The target is a GNAT family acetyltransferase from Stappiaceae, one of a group of enzymes that transfer acetyl groups from acetyl-CoA. The sequence used may be a single domain of the protein.

Target sequence: MPFTVNRANSIDCYEIAALLRRSIIELCTADHDGDPEKYEPWIANKTPDWVEKWIEGQGRVVAARDMQKVIGVAMASPDGEVLLNYVLPEARFTGVSKAMMRALEDYVRDNGRSEIRLKSTVTAARFYRSLGYVESDDKLTGMDVDGLWLKKALN

The starting design was a 64-residue minibinder: DRERERRRRILEAFERRFEEAERRGFSPEEIEDLRRAYYLFVVYGIFPYIDKEGNFYLLFFAHA

Computed backbone of the complex, before any changes:
Amino acid sequence: MPFTVNRANSIDCYEIAALLRRSIIELCTADHDGDPEKYEPWIANKTPDWVEKWIEGQGRVVAARDMQKVIGVAMASPDGEVLLNYVLPEARFTGVSKAMMRALEDYVRDNGRSEIRLKSTVTAARFYRSLGYVESDDKLTGMDVDGLWLKKALN
Amino acid sequence: DRERERRRRILEAFERRFEEAERRGFSPEEIEDLRRAYYLFVVYGIFPYIDKEGNFYLLFFAHA
């Protein structure tokens, strides 16, 4: 599947928000069990208004496109935290997430950081390990007892 | 509305956690983690989920 990865454009904020909500609900069942009480807080900020703020704010939002269609979205903070990496269900296993992660790693490295980190869903842990991410000792204690914290050194 | 009320409740939960951290003497690392979670909430709208037991989770994930 041919695709491009570029900085996201706020004109796409509705399409991006819909992608995020759909991907979380449909692809992250190992983390929320399909239970609305678990996924609704997770998708509460996946709105066009928040997407626009992220794109126009600090950090980097990238979108993967198959021609005109957004098929993936990823985001990193300036401090090197990956806050989003999602694809449409039909875009899984196409190299889209890997390409977006490369773009974010380049951004974080160019921003002077020597490390990039993320909190992985259960399903995605194998994917991130295949990209050279390793478990992080820097877990939030007493406040975040869920998830798998991973990191990767940037050269 | 519902989202505004949710945000207000979450802000109050963070305040209680900061007060608890001072009262119970959380380590500097634990306080920094709490500050980082608060920053993610106010800047990126990443909501902490608070379960029935009062455990605090950050609801951001990199999937793939």

The site spanned target helices bearing D31, W42 and W54, strands bearing L83, Y86 and K119, and the stretch from L140 to D146. The binder met it with its helices, a short strand and its C-terminal tail. Every structure and effect described here was computed, not measured. Each round modified the baseline, meaning the best design so far.

## Round 1: R6→W and F60→M

Binder R6, in the first helix, had no steady contact, while F60, in the tail, packed on target E81, L83 and W149. The substituted form was predicted to grip the target more tightly and became the baseline. W6 lay against target E40, P41 and A44, and M60 against L140 and W149. The indole's added contact surface may have helped, though neither substitution was tested alone.

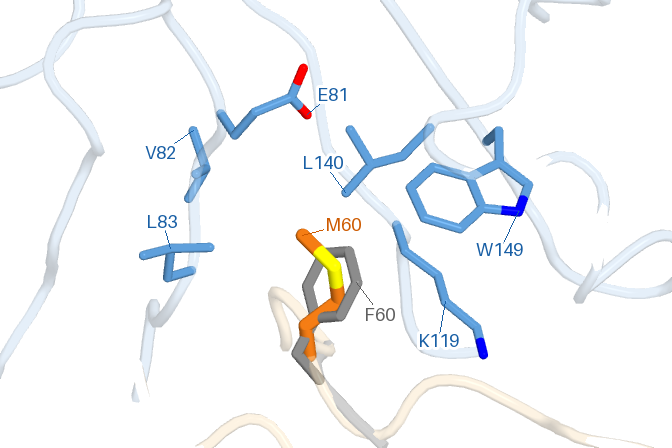
F60→M near target L83, L140 and W149, with the old side chain gray, the new one orange and target residues blue. Throughout, dashed lines are the polar contacts of just the one model drawn; only those that persist from model to model count as bonds in the text.

## Round 2: V42→N and I46→Q

Binder V42, in the second helix, grazed target W50, and I46, in the following loop, grazed N45. Predicted recognition equaled that of the baseline, which was retained. N42 had no steady partner, while Q46 packed on target L83 and hydrogen-bonded to its backbone. That bond may only have repaid the cost of shedding water.

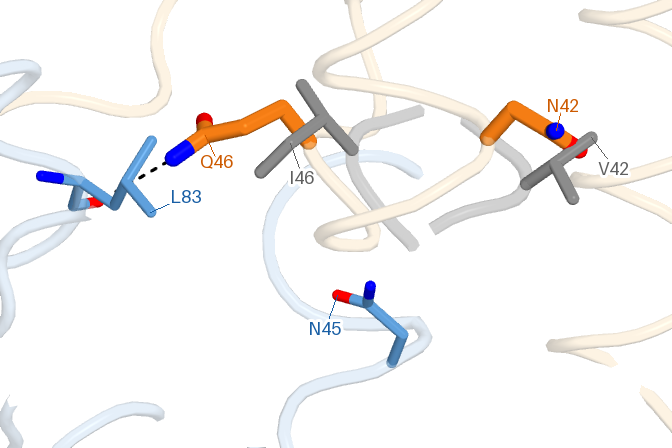
I46→Q and V42→N, with target N45 and L83.

## Round 3: E3→R and F47→M

Binder E3 packed on target A44, N45 and W50 and hydrogen-bonded to W50, while loop residue F47 rested on A44 and N45. The pair made for an essentially unchanged binder in the prediction and was not kept. Both new side chains only brushed the target. Binder R36 gained a salt bridge to target D79, perhaps offsetting the losses.

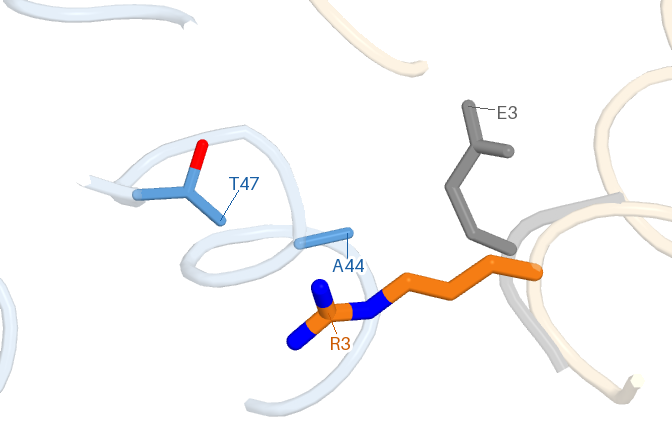
E3→R with target A44 and T47, the old binder laid onto the new pose.

## Round 4: F61→K and A64→P

In the binder's tail, F61 packed on target W42, K119 and T121 and hydrogen-bonded through its backbone to Y86. Terminal A64 paired backbones with target N85 and touched F127. Predicted affinity stayed about level, so the baseline stood. K61 lay on target C28 and Y86, and P64 on F93 and F127. The tail appeared to trade one set of contacts for another.

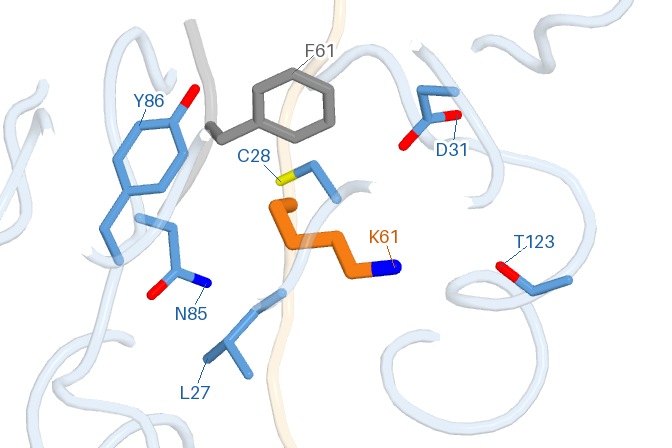
F61→K with target C28, D31 and Y86, the old binder laid onto the new pose.

## Round 5: I46→D and F61→K

Binder I46 only grazed target N45, whereas F61 sat against W42, K119 and T121. Computed affinity increased, and both substitutions were carried forward. The pose shifted, with D46 still peripheral. K61 kept the phenylalanine's contacts and added a salt bridge to target D31, absent in round 4. Lysine plausibly suited this spot because its hydrocarbon stem could pack while its tip reached the acid.

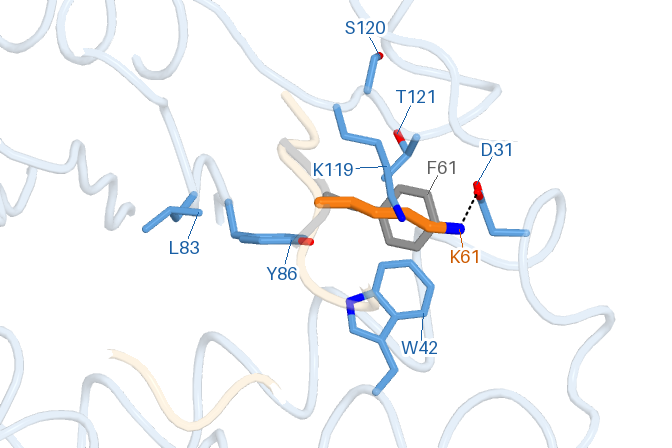
F61→K among target D31, W42, Y86, K119 and T121.

## Round 6: M60→P and A62→G

Binder M60 now packed on target W54, L83 and L84. A62 touched target L118 and Y128 and paired backbones with K119 and T121. This form was predicted to grip far less tightly and was discarded. No reliable pose emerged. Proline removes a backbone hydrogen-bond donor and glycine adds flexibility, so either could have unsettled the tail.

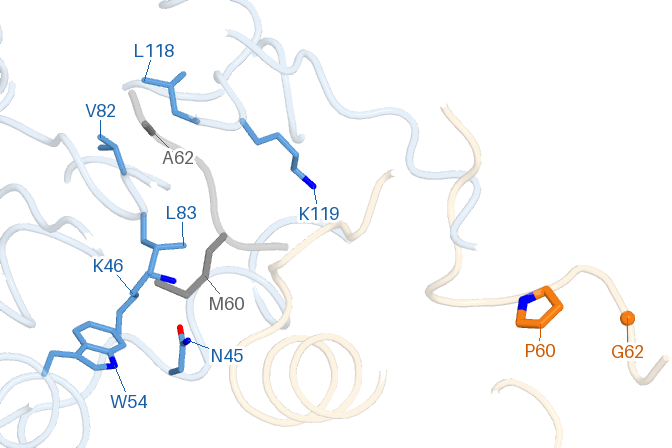
A62→G and M60→P near target W54, L83 and L118, the variant laid onto the earlier pose.

## Round 7: E29→D and K61→R

Binder E29, in the second helix, brushed target K139, and K61 bridged to D31. Predicted recognition was poorer than in the baseline, which stayed. D29 had no steady contact. R61 kept the backbone bond to target Y86 but lost the salt bridge and packing, suggesting that positive charge alone was insufficient.

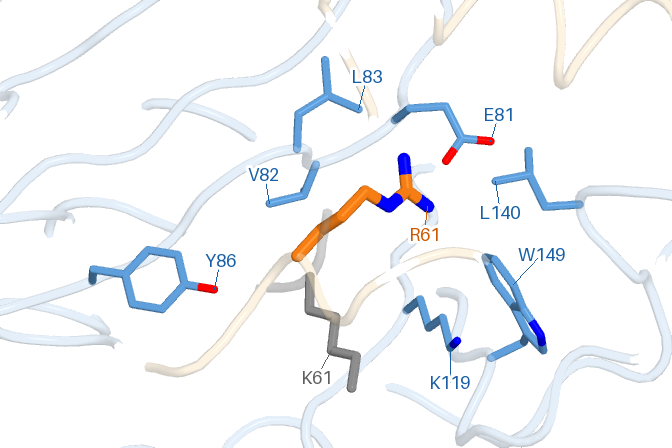
K61→R with target L83, Y86 and K119.

## Round 8: F56→E and L59→F

Binder F56, on the strand, packed on target M143, and L59, in the tail, on P41. These substitutions made for a far worse predicted binder and were dropped. The complex could not be placed with confidence. A charge replacing a nonpolar strand residue, or a ring crowding the tail, could have been responsible.

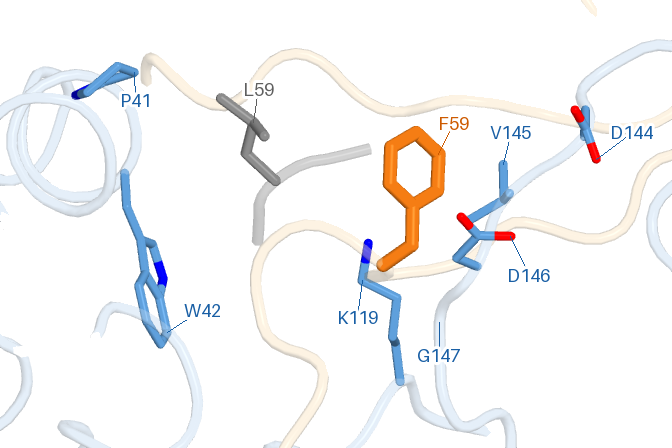
L59→F near target P41 and W42, the variant laid onto the earlier pose.

## Round 9: L59→M and M60→G

Binder L59 rested on target P41, and M60 on W54, L83 and L84. Predicted affinity sank far below the baseline, and neither substitution was kept. There was no dependable pose to inspect. Glycine would have vacated a hydrophobic patch, though the change at 59 may also have mattered.

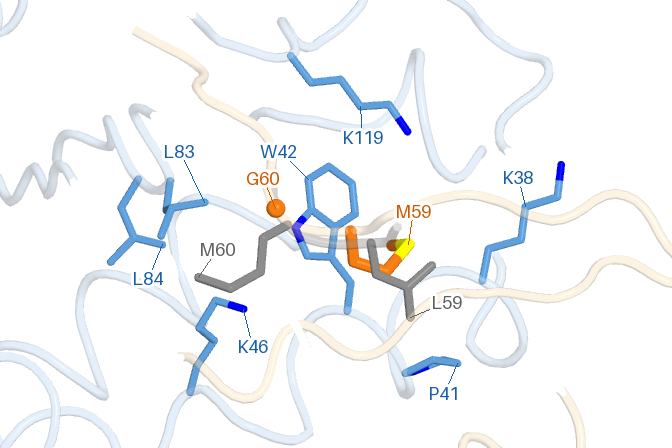
M60→G and L59→M with target P41, W42, L83 and L84.

## Round 10: E32→A and D33→N

In the binder's second helix, E32 had no steady contact, while D33 packed on target L140 and hydrogen-bonded to the backbone of T141. Computed affinity increased, giving a new baseline. A32 made no steady contact and N33 kept only the packing, so contacts did not explain the gain. Removing negative charge near target acids such as D138 and D144 was one possibility.

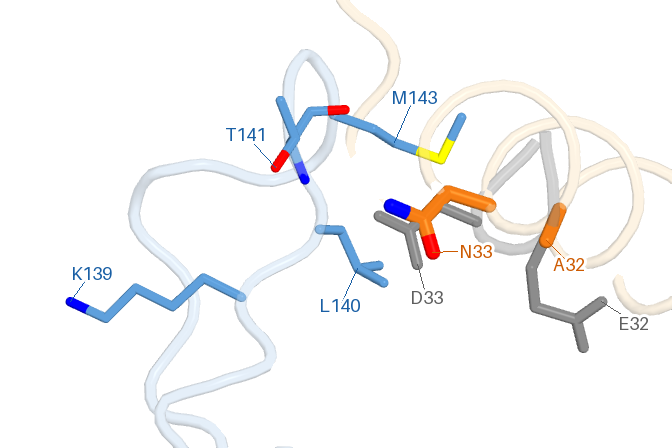
D33→N and E32→A beside target K139, L140 and T141.

## Round 11: N33→Q and V43→E

Binder N33 packed on target L140, and V43, late in the same helix, grazed W50 and W54. The resulting form was predicted to grip much less tightly and was set aside. Both positions kept their contacts, although binder E30 left target T141. So small a change explained little, but a carboxylate beside the tryptophans may have been costly.

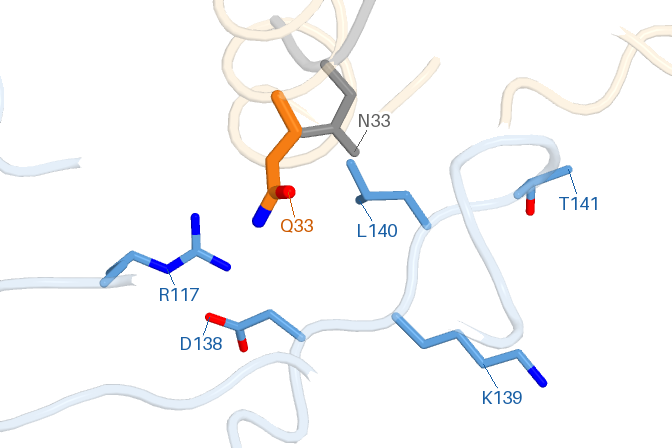
N33→Q near target K139, L140 and T141.

## Round 12: L58→W and K61→Q

Binder L58 packed on target L140 and W149, with backbone bonds to K119 and D144, while K61 held the bridge to D31. Predicted recognition was far poorer, and the baseline remained. No convincing pose was found. Tryptophan may have been too bulky, and neutral glutamine could not form a salt bridge.

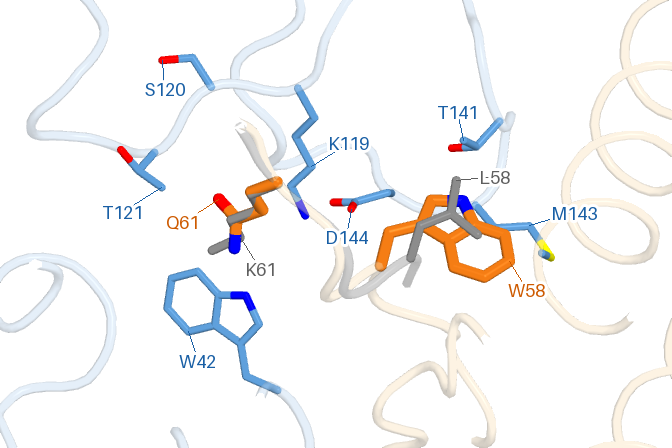
K61→Q and L58→W with target W42, K119, T121 and D144.

## Round 13: L59→M and A62→N

Binder L59 touched target P41 and bonded through its backbone to W42, and A62 sat against L118 and Y128. The pair made for a much worse predicted binder and was rejected. M59 packed on target P41 and W42, and N62 hydrogen-bonded to the backbones of V82, L84, N85 and K119. However, binder K61 lost its bridge to target D31, and binder H63 its packing on target T121. The larger asparagine may have displaced its neighbors despite its added bonds.

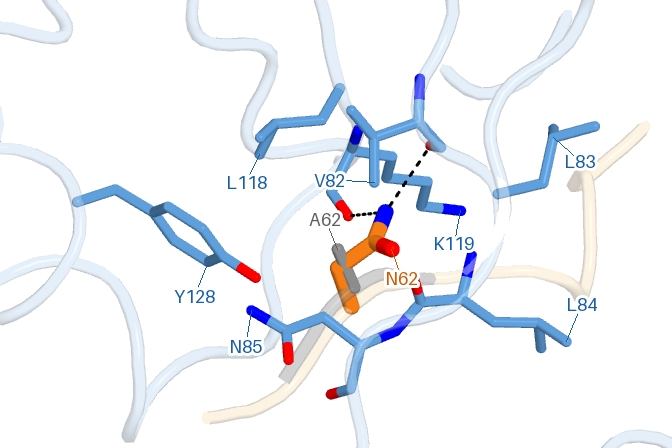
A62→N among target V82, L84, N85, K119 and Y128.

## Round 14: E29→Q and G45→T

Binder E29 brushed target K139 and T141, and G45, just after the second helix, bonded through its backbone to target N45. Predicted affinity fell far below the baseline, which was kept. The pose was unresolved. Glycine can adopt turn geometries that branched threonine resists, making G45→T the likelier, though unproven, cause.

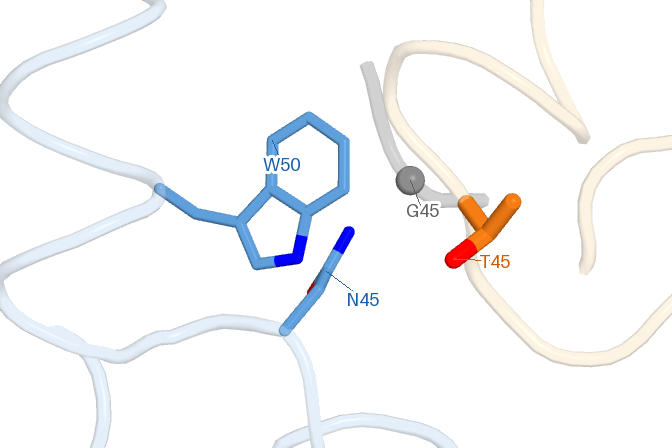
G45→T near target N45 and W50, the variant laid onto the earlier pose.

## Round 15: E3→Y and L58→S

Binder E3 no longer had a steady contact, while L58 packed on target L140 and W149. Computed affinity increased, and the variant became the baseline. Y3 hydrogen-bonded to target W50, and S58 kept the backbone bond to K119. Binder R36 now packed on target W149, possibly using space the leucine had freed. The gain came despite several lost contacts with target M143.

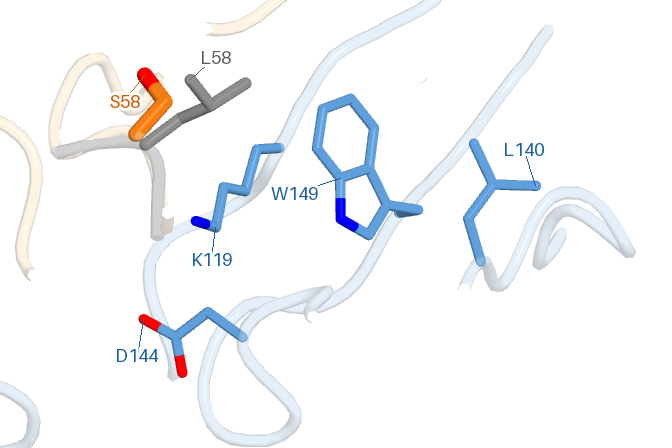
L58→S with target K119, L140, D144 and W149.

## Round 16: F47→W and A64→R

Binder F47 packed on target P41 and A44, and A64 paired with N85 and touched F127. This form was predicted to grip less tightly and was not adopted. W47 kept the same partners, and R64 added target F93, S97 and A124. Yet binder W6 left target P41, and binder H63 left target L27 and T123, suggesting that the added bulk disturbed nearby packing.

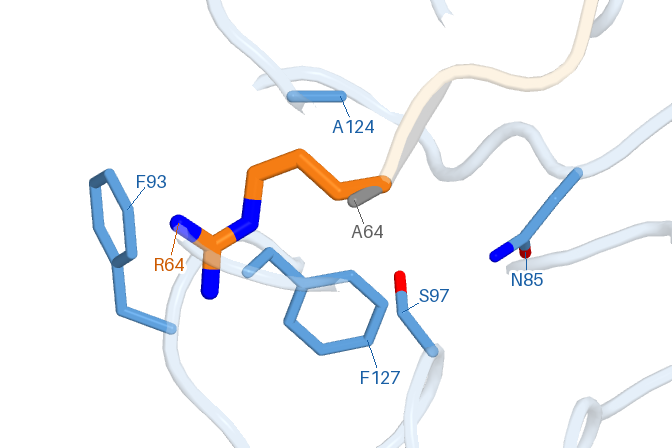
A64→R among target N85, F93, S97, A124 and F127.

## Round 17: M60→K and K61→Y

Binder M60 packed on target L83 and L84, and K61 bridged to D31. Predicted recognition was much poorer, leaving the baseline in place. K60 formed a salt bridge with target E81 but left L84, while Y61 kept the packing without the D31 bridge. Moving the charge one position along apparently could not replace the earlier arrangement.

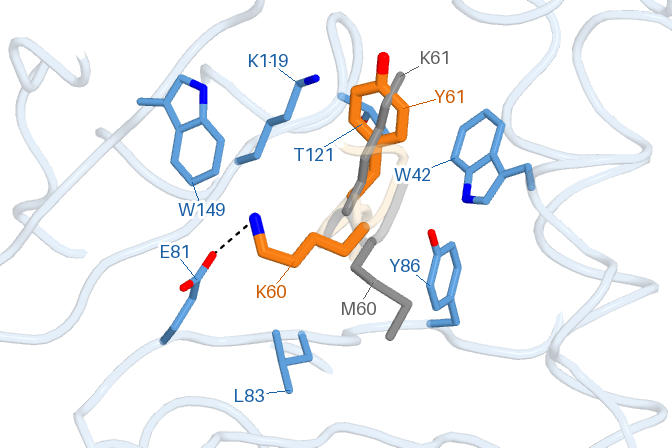
K61→Y and M60→K with target W42, E81, L83 and Y86.

## Round 18: F47→L and Y57→F

Binder F47 rested on target P41 and A44, and strand residue Y57 on D144. These substitutions made for a better predicted binder and were kept. L47 touched only target P41, while F57 spread across D144, V145 and D146. Binder Y3 gained target A44 and N45, and binder W6 gained target E40. The smaller leucine may have let these aromatics settle, or the missing hydroxyl may have eased packing at 57.

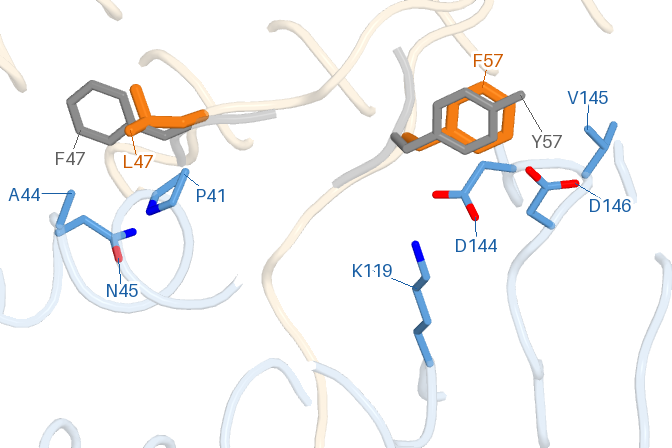
Y57→F and F47→L with target P41, A44, D144, V145 and D146.

## What the predictions favor

The round 18 design was the best overall, with a confidently modelled interface and far better predicted binding than the start. It carried E3→Y, R6→W, E32→A, D33→N, I46→D, F47→L, Y57→F, L58→S, F60→M and F61→K.

Final sequence: DRYREWRRRILEAFERRFEEAERRGFSPEEIANLRRAYYLFVVYGDLPYIDKEGNFFSLMKAHA

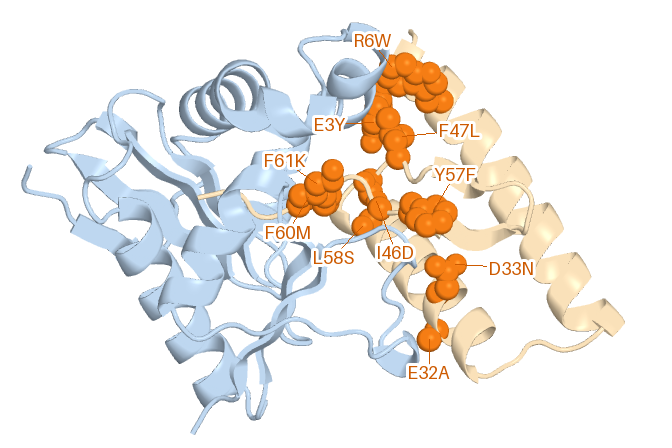
The final complex, with the target pale blue, the binder pale orange and side chains that differ from the start as orange spheres.

Substitutions came in pairs, so single-position preferences remain inferences. The predictions favored a binder tail whose backbone bonded to target N85, Y86, K119 and T121. Along it they preferred a small residue at 58, leucine at 59 against target P41 and W42, methionine at 60 against W54, L83 and L84, lysine at 61 reaching D31, and alanine at 62. Binder Y44 and H63, never varied, also made broad contacts.

Around the tail, they favored aromatics at binder positions 3 and 6 against the target surface from E40 to W50, glycine at 45, a modest hydrophobe at 47, phenylalanine at 57 and neutral residues at 32 and 33. They disfavored variants with glycine, proline or lysine at 60, replacements for L59, K61 or A62, added bulk at 47 or 58, or an acid at 43 or 56. Extra contacts brought no predicted benefit when neighboring residues lost theirs.